Designing a nanobody against a DUF3168 domain-containing protein

The target, a DUF3168 domain-containing protein from Sphingomonadaceae: MSAEGVLQAAVLAALRGDAVLAAGLNGVFEGPAVKASTPYAELGDLLSVDWGTKTHAGREVRVGVTLRDAAATAVRVRWLAEVAGAAIERCPRDLDGWRVASVALVRMRVLRGPPGQWSAVVEYRVRMMAA

The starting binder, a 125-residue nanobody numbered sequentially along its chain: QVQLVESGGGSVQAGGSLRLSCAASGRTISDYVFAWFRQAPGKERENVAVIGWLGIYKYYAESVKGRFTISRDNAKNTVYLQMNSLKPEDTAVYYCAADREGLYATSEPEDYDYWGQGTQVTVSS

Backbone model:
């Protein structure tokens, strides 16, 4: 299985398995959710580039999670973003044929949408080597 | 506008500990994300740790995981970096950085609007 595939599965499992997120979210979806109740999370497409050595295959993968919320303030979506980031940090490092070498935060930011609507983006750069 | 002043740097032998402080003034820090960066001579500035708005999320570079702890005290308007088990490789100028908008957490230097002057940490073998 590809680095992207095993990482995607691991991130989904981490987000769905986190007790705080499970209680706080109405769902964790692959790609854009259709008619989901806020708050919910969407895992974006994983983009990757070569990060190998001369002797071992490696990939650098960008992982993006978007938290969506409807509320008067950004307090809840900030909270969900911080919990989601922590859950991604705790993903297992041994993933079916791959070893996660590093997990580096790129950004975690909150966006105001139409009145009463909020999003947060949590983005990581993950470096993996074939095991 | 927030101004940041680092303190707590100095010289220590390998295996020692230091605690850096980043005192903020001008605004309360509750809407700001904070990071510590460091730069050794001849090297690019690199992220060390990030702390979210509520202090729930904390991120560490792989090279410092398990040794460094970032924290914040919003009542004292201060962010900390506890550095344990220091190594000569940790020798650098350490910088505190903040995201002005409070809408943004990142490990990229260009995404931070506010920076302190830096504090030198020197770890001798």
């Amino acid at each position: 299985m590809s680095a992207e595939g095993v990482l995607q599965a691991a991130v989904l499992a981490a987000l769905r398995g986190d007790a705080v997120l499970a209680a706080g979210l109405n769902g964790v979806f692959e790609g854009p959710a259709v008619k989901a109740s806020t708050p919910y999370a969407e895992l974006g497409d994983l983009l990757s580039v070569d990060w190998g050595t001369k002797t071992h295959a490696g990939r650098e993968v960008r992982v993006g999670v978007t938290l969506r919320d409807a509320a008067a303030t950004a307090v809840r979506v900030r909270w969900l973003a911080e919990v989601a980031g922590a859950a991604i940090e705790r993903c297992p490092r041994d993933l079916d044929g791959w070893r996660v070498a590093s997990v580096a935060l790129v950004r975690m930011r909150v966006l105001r949408g139409p009145p009463g609507q909020w999003s947060a983006v949590v983005e990581y750069r993950v470096r993996m080597m074939a095991a | 506008q927030v101004q940041l002043v680092e303190s707590g740097g100095g010289s220590v032998q390998a295996g020692g500990s230091l605690r850096l402080s980043c005192a903020a003034s001008g605004r309360t820090i509750s809407d700001y994300v904070f990071a510590w960066f460091r730069q050794a001579p001849g090297k690019e500035r690199e992220n060390v740790a990030v702390i979210g708005w509520l202090g729930i999320y904390k991120y560490y570079a792989e090279s410092v995981k398990g040794r460094f702890t970032i924290s914040r005290d919003n009542a004292k308007n201060t962010v900390y970096l506890q550095m344990n088990s220091l190594k000569p490789e940790d020798t650098a100028v350490y910088y505190c950085a903040a995201d002005r908008e409070g809408l943004y957490a990142t490990s990229e230097p260009e995404d931070y609007d506010y920076w302190g002057q830096g504090t030198q940490v020197t770890v001798s073998s």

The site spans a helix carrying target R78, W79, E82 and E89, a strand including target V103 to V110, and the target's loop residue R93. The binder's CDR2 gathers around target E82, while CDR3 runs along the strand. All structures and binding outcomes here are predictions, with no experimental measurements behind them.

1. What does Y104F do in the binder's CDR3? Prediction: it is neutral. The tyrosine rests against target R109, whereas phenylalanine, lacking the hydroxyl, only grazes target V106 and R107. That packing seems dispensable here, and the starting design stays.

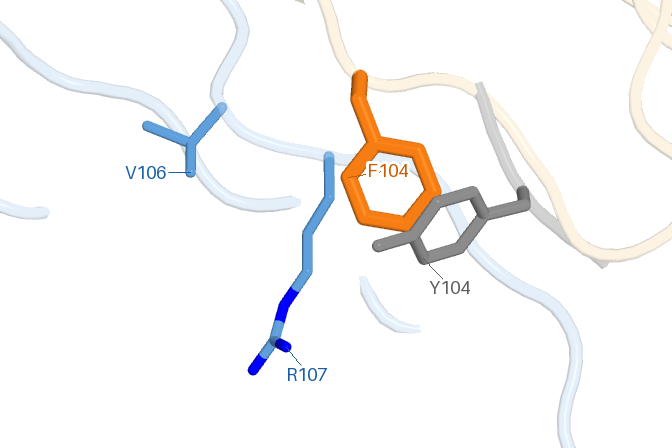
Y104F near target V106 and R107, with the old side chain overlaid in gray, the new one in orange and target residues in blue. The close-ups each come from a single predicted structure, whose polar contacts are dashed; some don't hold up in repeat predictions, and the text doesn't count them.

2. How do Y57N and Y59L fare together in CDR2? Prediction: the modelled interaction is about unchanged. The smaller residues give up hydrogen bonds to target E89, Y124 and the strand backbone, though N57 keeps its backbone bond to target E82. The binder shifts, and a new salt bridge from its E101 to target R109 may compensate. Neither mutation is kept.

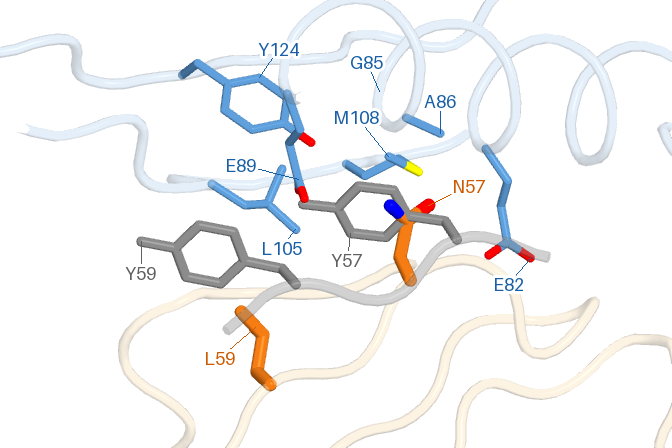
Y57N and Y59L with target E82, E89, L105, M108 and Y124.

3. What happens with S107T in CDR3? Prediction: it strongly stabilizes the complex. Serine hydrogen-bonds to the backbone of target L105. Threonine keeps that bond, packs against L105 and adds bonds to the backbone of target V106. Its extra methyl and preference for extended backbones probably suit this strand edge. This becomes the best design so far.

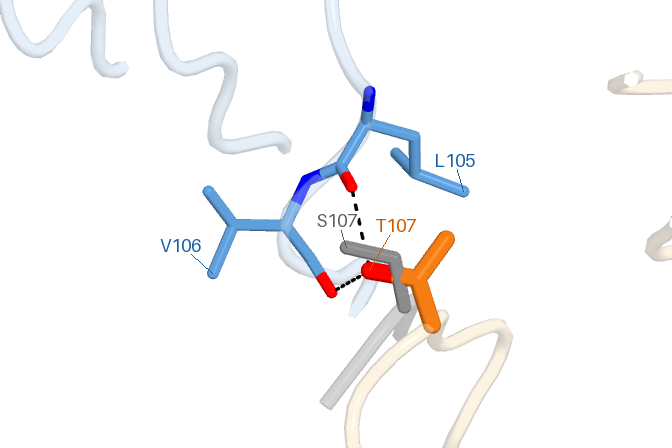
S107T beside target L105 and V106.

4. With T107 in place, what is the effect of L103N in CDR3? Prediction: the effect is strongly negative. Leucine packs against target V110 and shares a backbone hydrogen bond with it. Asparagine does neither, merely brushing target M108 and R109, which suggests this end of the loop loses its anchor. Leucine stays.

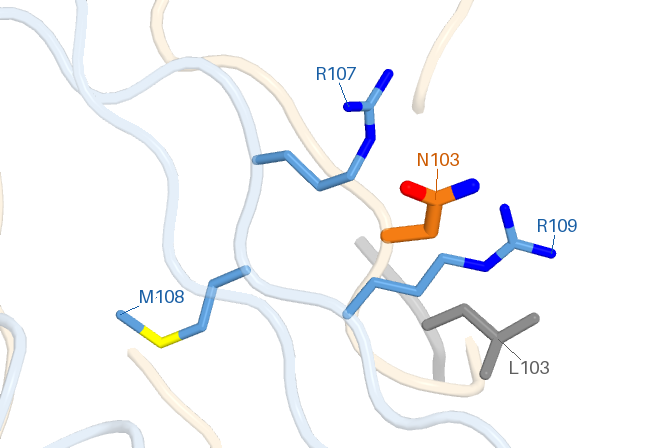
L103N with target R107, M108 and R109, the old binder overlaid on the new pose.

5. How does Y59F perform in CDR2? Prediction: it is expected to hurt. In the best design so far, Y59 lies against target A104 and L105, but phenylalanine finds no lasting contact. The hydroxyl may help position the ring, and tyrosine is retained.

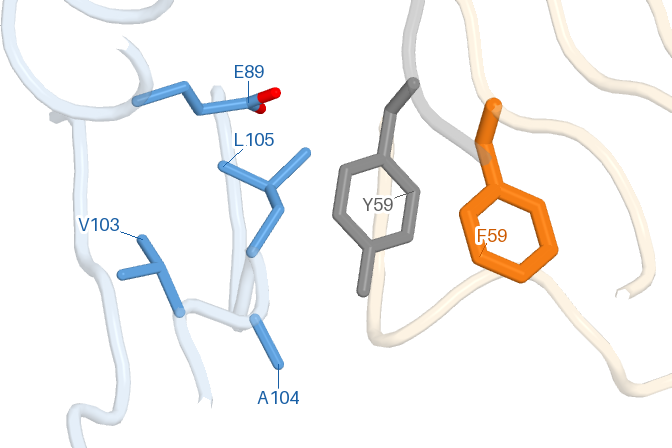
Y59F with target E89, V103, A104 and L105.

6. What about Y59N at the same position? Prediction: the modelled interaction gets weaker. The short amide only skims target E89 and L105, and binder T107 loses hydrogen bonds to the strand. Polarity alone apparently cannot replace the tyrosine's packing, so this variant is set aside.

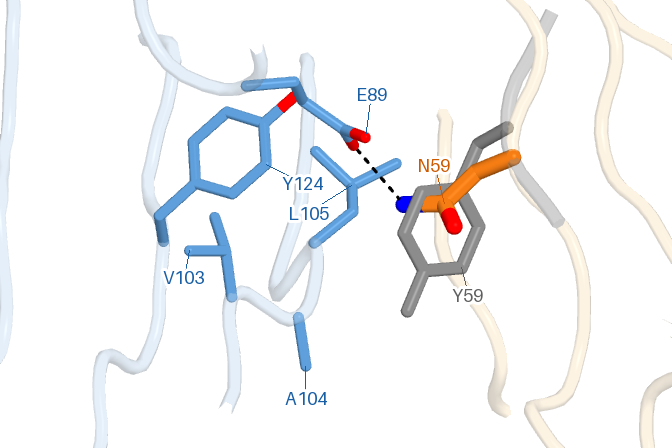
Y59N with target E89, A104, L105 and Y124.

7. What follows from G52Y in CDR2? Prediction: it is highly deleterious. Glycine hardly meets target E82, while tyrosine presses against E82, L105 and M108. However, the binder shifts, losing its D31 salt bridge to target R78 and the packing of its Y59. There seems to be too little room, and glycine stays.

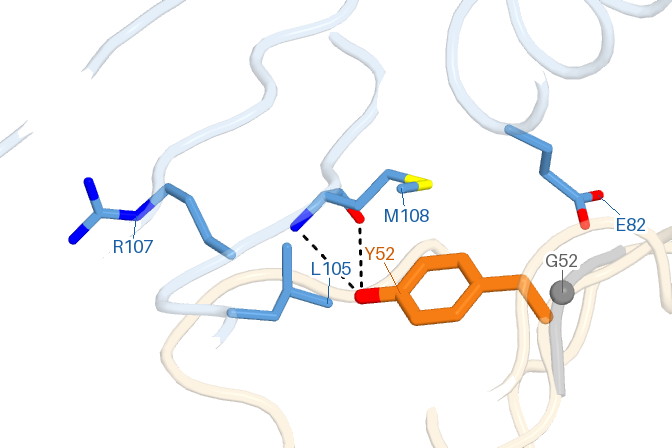
G52Y among target E82, L105, R107 and M108.

8. What does Y57P do in CDR2? Prediction: it greatly destabilizes the complex, leaving no reliable binding pose. Tyrosine spans the target's helix and strand, and its backbone hydrogen-bonds to target E82. Proline has neither the ring's reach nor a backbone NH to donate, a likely reason for the loss. It is discarded.

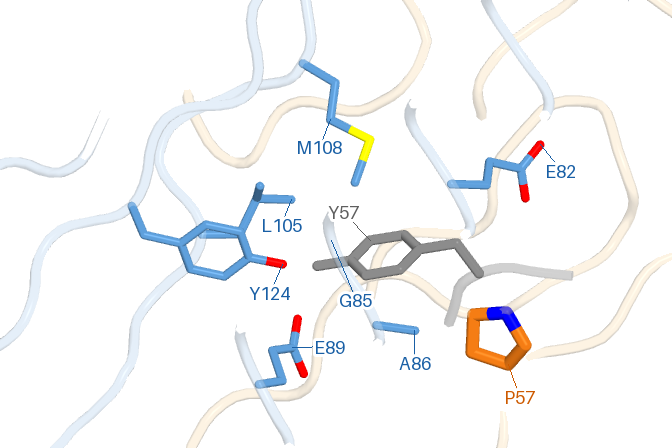
Y57P laid onto the earlier design's pose, with target E82, E89, L105, M108 and Y124.

9. How do Y57F in CDR2 and E101D in CDR3 combine? Prediction: the effect is positive. F57 gives up the hydroxyl's bonds to target E89 and Y124 but keeps the backbone bond to E82 and the packing on L105 and M108. E101 only grazes target R78, and D101 makes no stable contact. Elsewhere, binder V50 reaches target L105, binder G55 bonds to E82, and binder E62 pairs with target R93, although T107 loses a backbone bond to target V106. Neither mutation can be credited alone, and both carry forward.

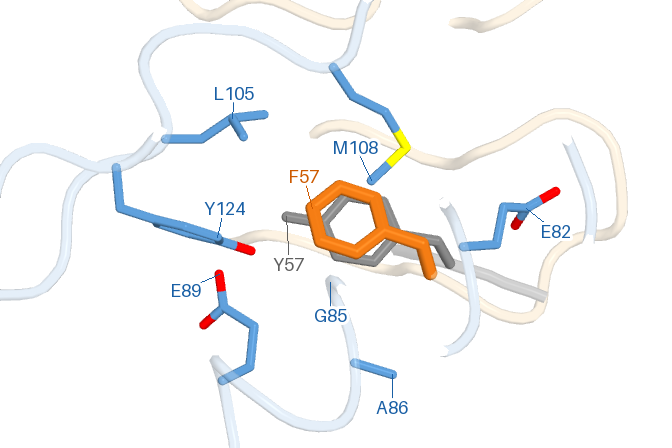
Y57F with target E82, G85, L105, M108 and Y124.

10. On this new background, what comes of G52S? Prediction: it is expected to hurt considerably. Serine adds a hydrogen bond to target E82, but binder W53 loses its backbone bond to that glutamate, and binder D31 loses target R78. Even a small side chain appears to disturb the loop, so glycine remains.

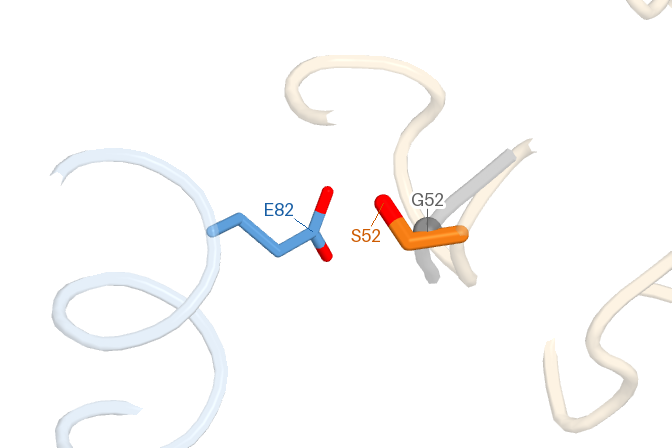
G52S next to target E82.

11. What results from V50G in CDR2 together with G102A in CDR3? Prediction: the pair is severely deleterious, and no dependable pose emerges. V50G removes a side chain that rests on target L105, while G102A adds a methyl where glycine lightly meets target R78. Lost packing, a constrained loop or both could be responsible. Neither is kept.

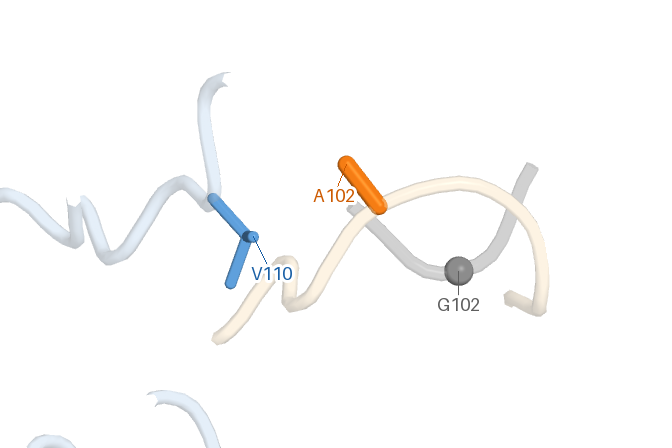
G102A near target V110.

12. How does A105Y fare in CDR3? Prediction: the modelled interaction gets much weaker. Tyrosine keeps alanine's backbone bond and packing with target M108, and adds a hydrogen bond to target E82. Yet binder W53 loses M108, and the contacts of binder D31 and V50 disappear. The ring probably crowds its neighbors, so alanine stays.

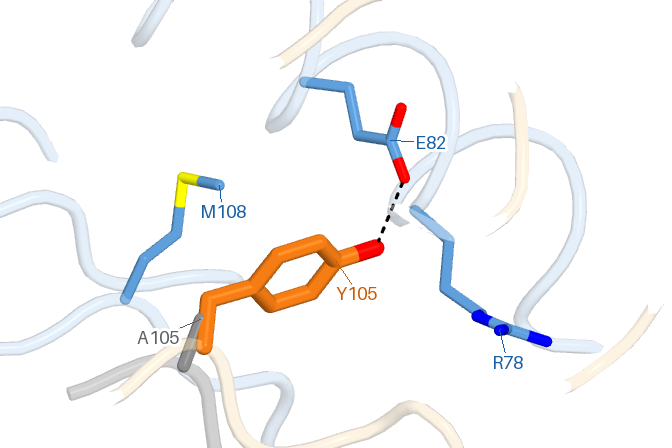
A105Y with target R78, E82 and M108.

13. What is the effect of L103D in CDR3? Prediction: it is beneficial. Aspartate preserves leucine's backbone bond and packing with target V110 and adds a salt bridge to target R78. The similarly sized but uncharged asparagine fared poorly on an earlier background, so the negative charge is the likely advantage. This is now the best design so far.

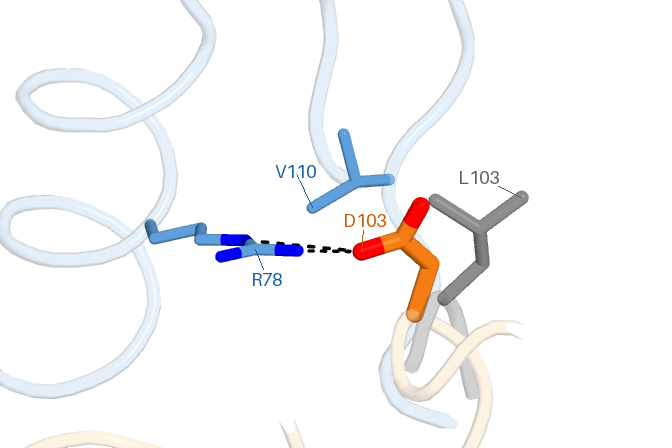
L103D with target R78 and V110.

14. What does I56Y do in CDR2? Prediction: the effect is markedly negative. Tyrosine retains isoleucine's contacts with target E82 and V83 and extends to W79 and A86, while binder V50 loses target L105. These changes do not readily explain so large a drop. Isoleucine is retained.

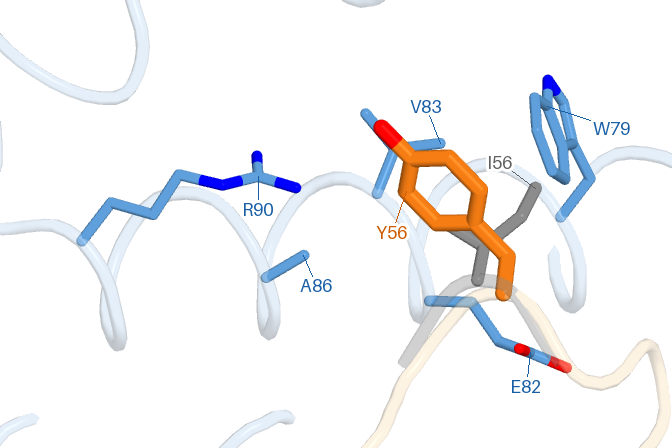
I56Y along target W79, E82, V83, A86 and R90.

15. What happens with G52V? Prediction: it strongly destabilizes the complex. Valine makes no lasting target contact, and binder W53 loses both its backbone bond and its packing with target E82, despite new bonds to the strand elsewhere. Large, polar and branched replacements all hurt, suggesting that CDR2 needs glycine's small size or backbone freedom. G52 stays.

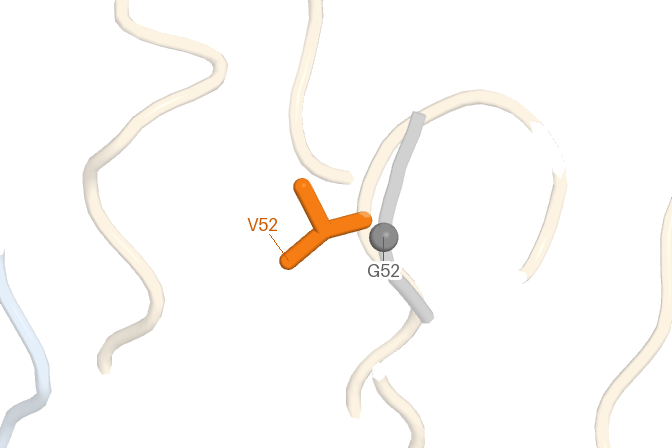
G52V, with the old binder overlaid on the new pose and no target residue close enough to draw.

16. How does T106L perform in CDR3? Prediction: it is expected to hurt a great deal. Threonine packs against target R107, whereas leucine only skims the strand. Binder D103 loses its backbone bond to target V110, and binder Y104 loses target R107 and R109. Threonine probably helps hold the loop extended, and it is retained.

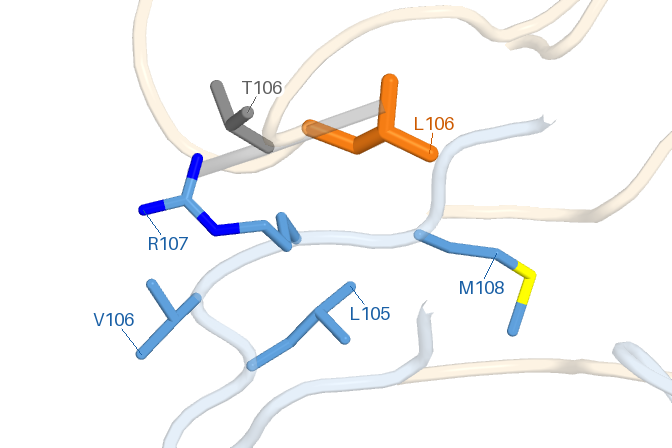
T106L along target L105, V106, R107 and M108.

17. What does Y59F do now that the binder carries F57, D101 and D103? Prediction: the effect is again negative. This time phenylalanine packs against target A104 and L105 just as tyrosine does, so the contacts leave the result unexplained. Tyrosine stays.

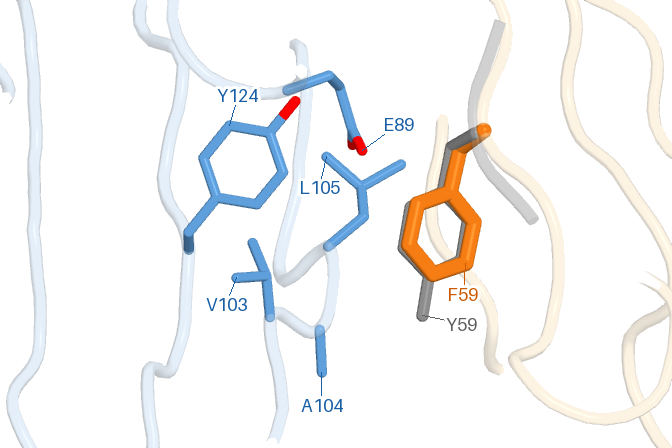
Y59F with target E89, A104, L105 and Y124.

The best design overall comes from variant 13 and carries Y57F, E101D, L103D and S107T. It is predicted to bind far better than the starting nanobody, with a confidently modelled interface.

Its sequence: QVQLVESGGGSVQAGGSLRLSCAASGRTISDYVFAWFRQAPGKERENVAVIGWLGIFKYYAESVKGRFTISRDNAKNTVYLQMNSLKPEDTAVYYCAADRDGDYATTEPEDYDYWGQGTQVTVSS

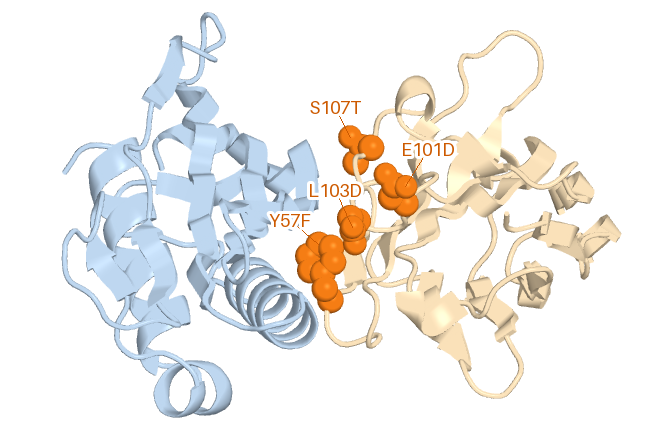
The whole final complex, with the target in pale blue, the binder in pale orange and the side chains that differ from the start as orange spheres.

On the target's helix, the predictions favor a CDR2 whose backbone, from W53 through F57, hydrogen-bonds to target E82. Around it, binder W53, L54 and I56 cover the helix, while V50, F57 and Y59 pack against target L105. Glycine is preferred at binder position 52. Position 57 suits an aromatic ring and position 59 tyrosine, although asparagine and leucine are tolerated there as a pair.

Along the target's strand, the predictions favor a CDR3 that makes backbone hydrogen bonds with target M108 and V110, with a small alanine at binder position 105 and threonines at 106 and 107. Acidic side chains complement the target's arginines, with binder D103 meeting R78 and binder E62 meeting R93.

The models disfavor the side chains tried at binder position 52, tyrosine at 56 or 105, proline at 57, phenylalanine or asparagine at 59, asparagine at 103, leucine at 106, and V50G combined with G102A. An added contact is not enough here, as several variants gain one and still weaken predicted binding.